User: The target is a C2H2-type domain-containing protein from Candida, possibly just one domain of it, and the binder is a 63-residue minibinder.

Target: MSKRVREEKEEEEQSTNSRITGDQSILCNYHPCFNQAFEDYQQYHLHVVSIHEHTCESCLKVFPNKSFLSLHIDENHNPLLQIKQERGDKIFKCYTESCKAVFSNPKERKHHLIEIHNYPIDYPFNIVNDGI

Starting binder: QRLLIRELRRLIKIYKHELRQKIKNGSYKSSKLRQIVNYLEKMLEKYEKEEKRLRKLQKKSSQ

Backbone model:
Amino acid sequence: MSKRVREEKEEEEQSTNSRITGDQSILCNYHPCFNQAFEDYQQYHLHVVSIHEHTCESCLKVFPNKSFLSLHIDENHNPLLQIKQERGDKIFKCYTESCKAVFSNPKERKHHLIEIHNYPIDYPFNIVNDGI
Amino acid sequence: QRLLIRELRRLIKIYKHELRQKIKNGSYKSSKLRQIVNYLEKMLEKYEKEEKRLRKLQKKSSQ
Repeated sequence: MSKRVREEKEEEEQSTNSRITGDQSILCNYHPCFNQAFEDYQQYHLHVVSIHEHTCESCLKVFPNKSFLSLHIDENHNPLLQIKQERGDKIFKCYTESCKAVFSNPKERKHHLIEIHNYPIDYPFNIVNDGI
Repeated sequence: QRLLIRELRRLIKIYKHELRQKIKNGSYKSSKLRQIVNYLEKMLEKYEKEEKRLRKLQKKSSQ
């Protein structure tokens, strides 16, 4: 059964049966939202502004704040830091902005975050690479 | 549904940690983070209830 809704910028559509109201036109298709639906436009706007504010322009991944975005860019899009990392230099900064600790690999950083900053052991530590 | 629940749990873990840090630092921006966390938790509860209901239906059909 196809829910064919002809979509334009405005309401050109009517709808019925498995039919979803105009709320179908209020979807966020970006990762990690994957077609999350919103009841009204104000909720959608709040979502976009709140969730997608910190987006990497290189890979379009989204981050919860500018600190994680900065870490992501350094570790994934900075060729100079990649060269330093290949030489064994410490380039992996602590997630906590006020902490100055730097590590040679993400495993040591994870250990530090759990032990020193009380991060939950099941925290998604891959957030710097994958975004939210 | 299963994928959506996993993503909601991931998002909740991330934003709850951010909220805890903002409260510790006294930031008034924590009200926006509270709204995000509350929204995500309500959505998670909704989908978890639906999954539980579907599991009950599956058990009945297998008997």

Where do they meet?

Model: The binder's two helices lie against the target helix bearing L46 and S50, and against target loops bearing P64, Y119, P124 and I132. All structures and changes in binding here are predictions, not measurements. Each candidate is compared with the incumbent, the best design so far.

User: What does I14→V do in the binder's first helix?

Model: It is predicted to bind more tightly and becomes the incumbent. Valine keeps target P64 and P124, trading I127 and I132 for Y123. The smaller branched side chain may sit more comfortably between the prolines.

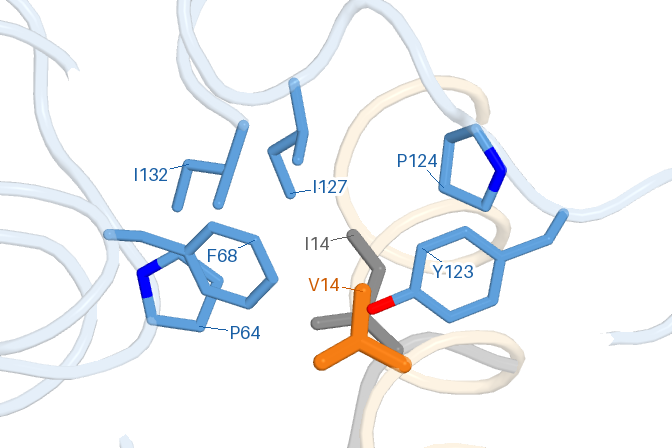
I14→V beside target P64, Y123 and P124, with the old side chain gray, the new one orange and target residues blue. Only one of the repeated predictions is pictured each time, with dashes for its possible hydrogen bonds; a bond that most other predictions lack is treated as absent in the text.

User: And V14→E?

Model: Predicted affinity is far lower, so valine stays. No reliable bound arrangement emerges, plausibly because a charge is costly to bury among target P64, Y123 and P124.

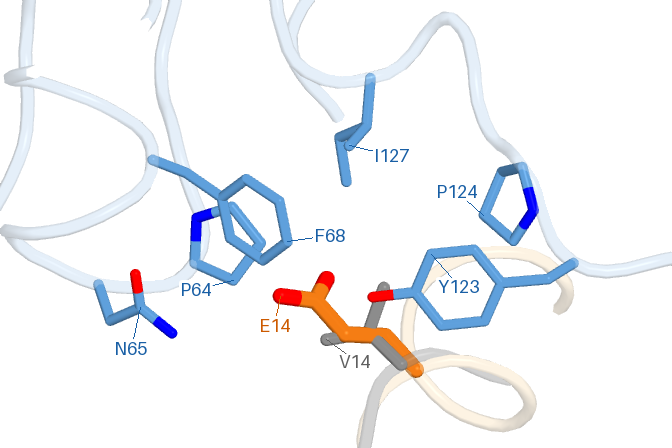
V14→E laid onto the earlier design's pose, near target P64, Y123 and P124.

User: What about Y39→F in the second helix?

Model: This candidate is predicted to bind much more weakly and is dropped. The tyrosine rests against target L46, whereas the variant cannot be placed with confidence. That contact does not explain why losing a hydroxyl costs so much.

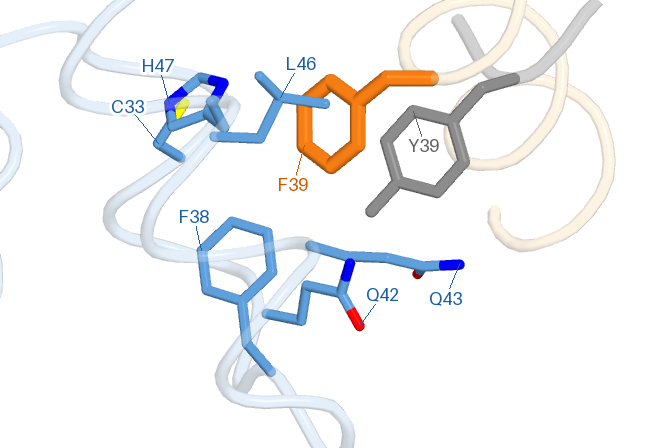
Y39→F with target F38, Q43, L46 and H47.

User: How does E7→R/H17→F/I36→L fare?

Model: Predicted affinity is higher, and all three swaps carry forward. In the first helix, R7 keeps the contact with target I132, while F17 adds target N118 to Y119, P120 and Y123. In the second, L36 reaches target L46 and S50, where isoleucine has no lasting contact. Better nonpolar coverage may help, though no swap can be credited alone.

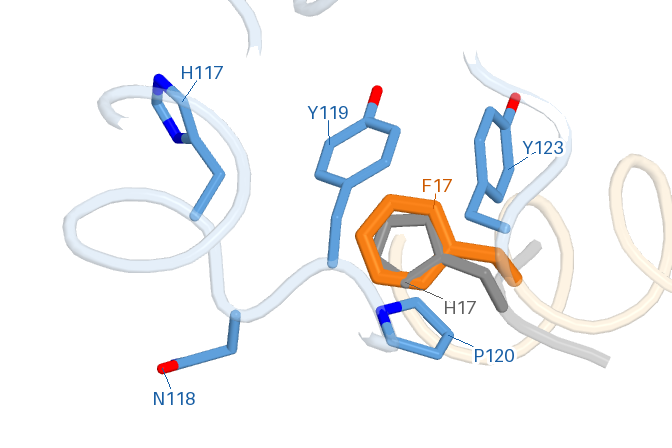
H17→F beside target N118, Y119, P120 and Y123.

User: And L4→H/L11→M/V14→L/Y15→V, all in the first helix?

Model: The predicted binding is far weaker, and the incumbent stands. No dependable complex is modelled. Binder L4 has no regular partner, but L11, V14 and Y15 all touch target P64, and Y15 hydrogen-bonds to its backbone. Reshaping that whole cluster probably spoils the fit.

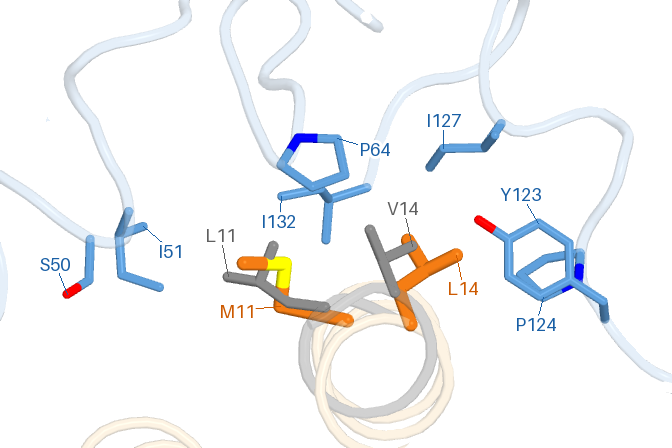
V14→L and L11→M around target S50, P64, P124 and I132.

User: What comes of R10→I/Y39→H/E51→Y/L54→E?

Model: Predicted affinity is about the same, so nothing is adopted. I10 gives up arginine's hydrogen bonds to target N126 and the G131 backbone, keeping P124 and adding I127. H39 keeps target F38, Q43 and H47 but loses L46, and binder L11 gains target I51. Positions 51 and 54 stay off the interface. Gains and losses may cancel.

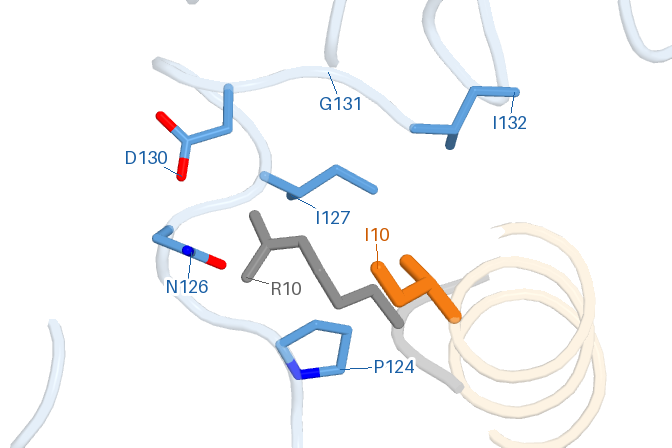
R10→I near target P124, N126, I127 and G131.

User: And L4→I/F17→I/R20→Q/K24→R along the first helix?

Model: Predicted binding is essentially unchanged, and the incumbent remains. The binder shifts: I4 meets target F34, while I17 holds target Y119, P120 and Y123 without N118. Positions 20 and 24 lose their faint contacts. Binder V14 gains target I127, and binder Q21 hydrogen-bonds to target T96 and Y119, perhaps compensating.

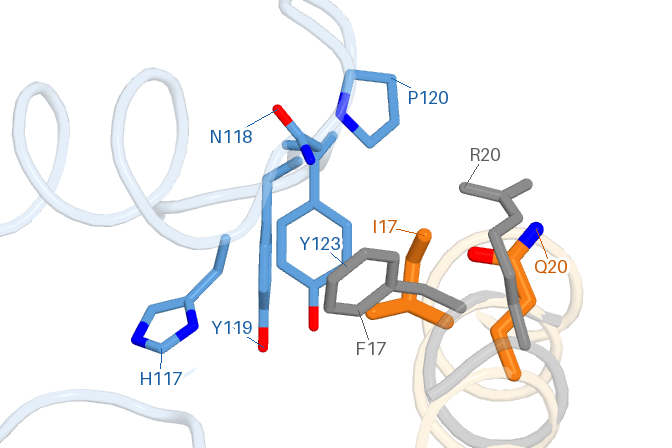
F17→I and R20→Q near target N118, Y119, P120 and Y123.

User: What does L8→Y/K32→F/Y39→F give?

Model: It is predicted to bind more tightly and takes over as incumbent. Two previously idle positions engage: Y8 in the first helix hydrogen-bonds to target Q36, and F32 in the second covers target L46 and V49. F39 keeps tyrosine's contacts with target F38, Q43, L46 and H47. Since Y39→F alone lowers predicted affinity in an earlier background, its effect seems to depend on the surrounding residues.

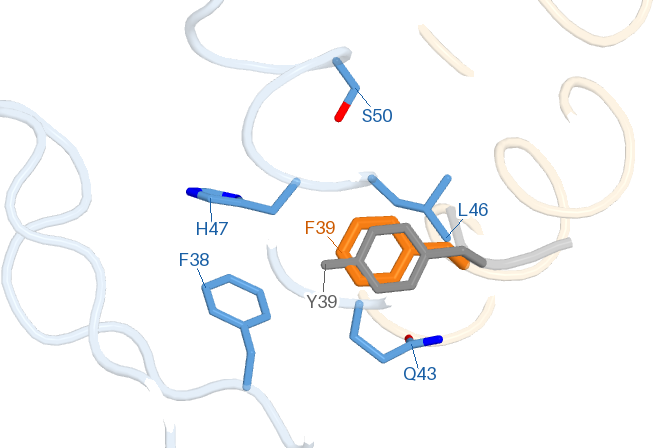
Y39→F among target F38, Q43, L46 and H47.

User: How about Y8→F/L11→F/F39→S?

Model: Predicted affinity falls sharply, and the swaps are discarded. F8 cannot hydrogen-bond to target Q36, F11 loses target S50, and S39 leaves the ring's patch uncovered. The binder moves, gaining hydrogen bonds to target N65 and the I132 backbone, but losing binder V14's contact with target P124 and binder F32's with target V49. The new bonds apparently cannot replace the lost packing.

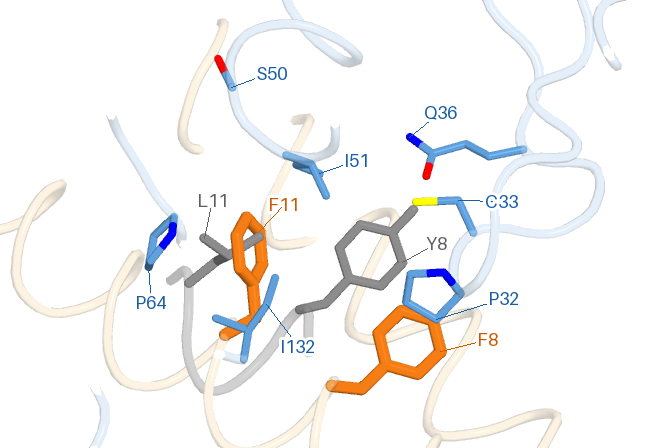
L11→F and Y8→F near target Q36, S50, P64 and I132.

User: And R7→Y/Y15→F/F17→Q in the first helix?

Model: It is predicted to bind more weakly, so the incumbent holds. Y7 adds target P32, but F15 lacks the hydroxyl that bonds to the target P64 backbone, and polar Q17 loses target N118 and P120. Either loss could be responsible.

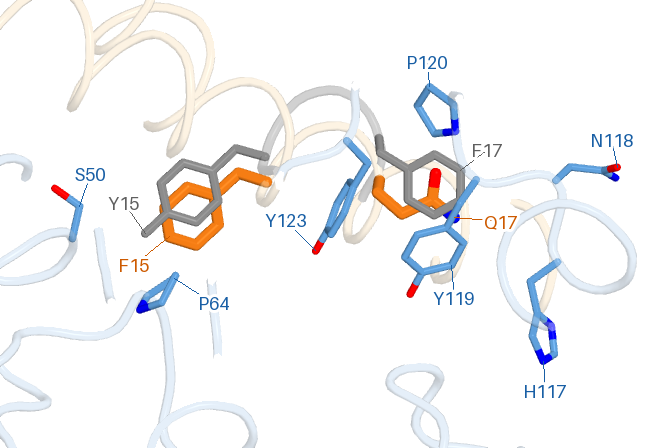
F17→Q and Y15→F near target P64, N118, Y119 and P120.

User: What happens with R10→T/L11→M/Q21→L/M43→L?

Model: Predicted affinity is much lower, and none is kept. T10 retains target P124 without arginine's hydrogen bonds, and M11 exchanges target P64 for I51. Binder positions 21 and 43 are marginal before and after. An earlier candidate loses those same bonds at no net cost, which casts some suspicion on M11 without isolating it.

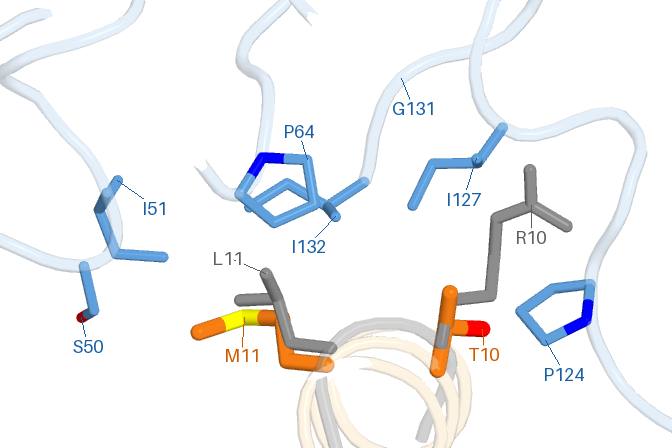
L11→M and R10→T near target I51, P64, P124 and G131.

User: And L54→E by itself?

Model: Predicted affinity hardly moves, so leucine stays. Neither side chain engages the target from this spot far along the second helix, which probably explains the indifference.

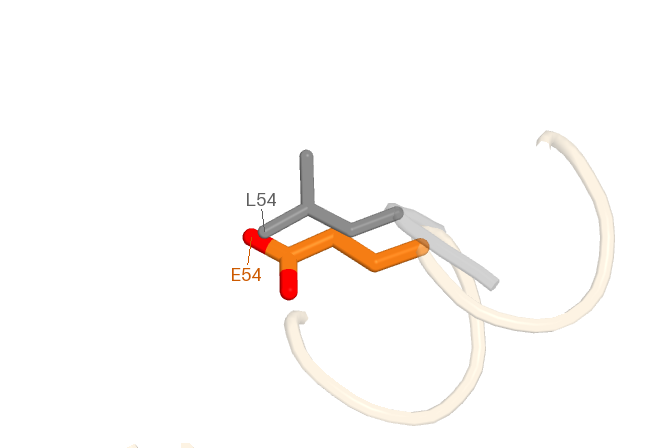
L54→E, with no target residue close enough to be drawn.

User: What about F39→R?

Model: The candidate is predicted to bind far more weakly and is set aside. Of the ring's target partners, F38, Q43, L46 and H47, arginine keeps only L46, and binder F32 loses target V49. A flexible, charged chain seems a poor substitute for a flat ring here.

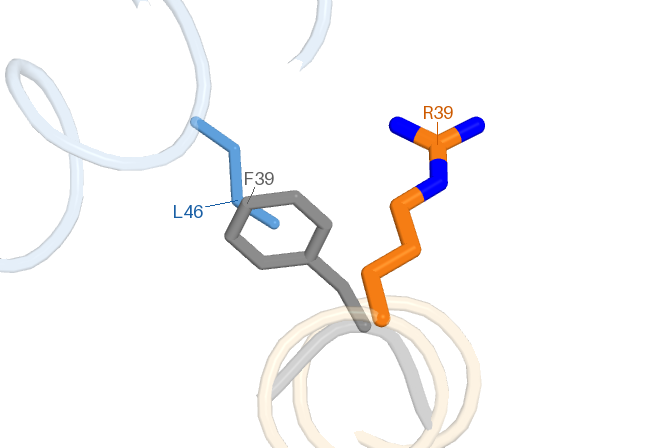
F39→R beside target L46, with the old binder laid onto the new pose.

User: And Q35→L, one helical turn earlier?

Model: Predicted binding stays about level, and glutamine is retained. Its hydrogen bond to target Q42 gives way to glancing contacts with Q42 and L46, suggesting that this bond is dispensable.

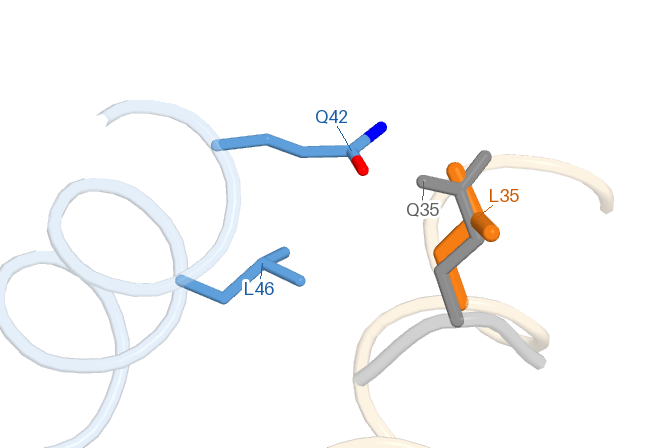
Q35→L near target Q42 and L46.

User: How does F17→L/F39→Q/L40→Y do?

Model: Predicted affinity drops steeply, leaving the incumbent in place. L17 loses target N118. Q39 hydrogen-bonds to the target Q43 backbone but abandons F38, L46 and H47. Y40 hydrogen-bonds to target S50, which binder L11 no longer touches. Losing the ring at 39 is a likely cause, given the arginine result.

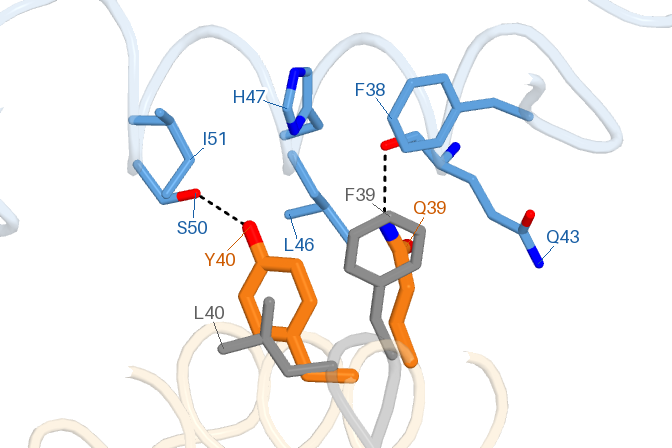
F39→Q and L40→Y near target F38, Q43, L46 and S50.

User: And Q1→N/L4→M/L40→N/K46→I?

Model: This one is predicted to bind more tightly and becomes the incumbent. In the second helix, N40 hydrogen-bonds to target S50, which leucine only grazes, and binder K42 gains a bond to target Q43. M4 brushes target I51 instead of Q36, while binder positions 1 and 46 stay unengaged. The new bonds may outweigh losing binder V14's contact with target P124 and binder Y47's bond to target Q36, though the swaps are not separated.

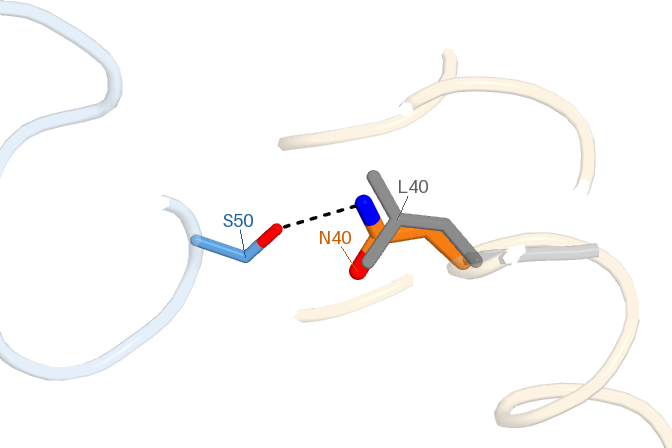
L40→N beside target S50.

User: Which design is best overall?

Model: That incumbent, with a confidently modelled interface and far higher predicted affinity than the start. It carries Q1→N/L4→M/E7→R/L8→Y/I14→V/H17→F/K32→F/I36→L/Y39→F/L40→N/K46→I.

Its sequence: NRLMIRRYRRLIKVYKFELRQKIKNGSYKSSFLRQLVNFNEKMLEIYEKEEKRLRKLQKKSSQ

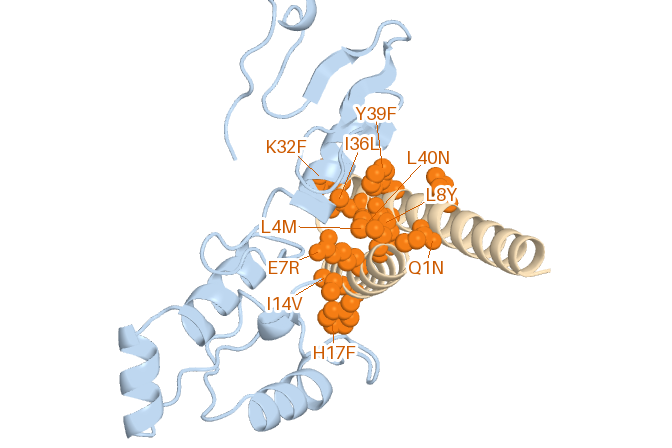
The whole final complex, with the target pale blue, the binder pale orange and side chains that differ from the start as orange spheres.

User: So what does this target want from a binder?

Model: The predictions favor nonpolar cover on two surfaces. In the binder's first helix, that means leucine at 11 and a compact valine at 14 around target P64, tyrosine at 15 bonding to that proline's backbone, and a hydrophobic residue such as phenylalanine at 17 against target Y119, P120 and Y123. In the second, it means F32 and L36 over target L46 and V49, with a ring at 39 against target F38 and H47. Which ring suits depends on context.

Polar partners complete the modelled interface: binder R10 with target N126 and G131, binder K13 with target D122, and binder N40 with target S50. Many of these preferences come from grouped swaps and remain tentative. The predictions argue most clearly against glutamate at 14 and arginine at 39, and more cautiously against serine or glutamine at 39 and replacing L11.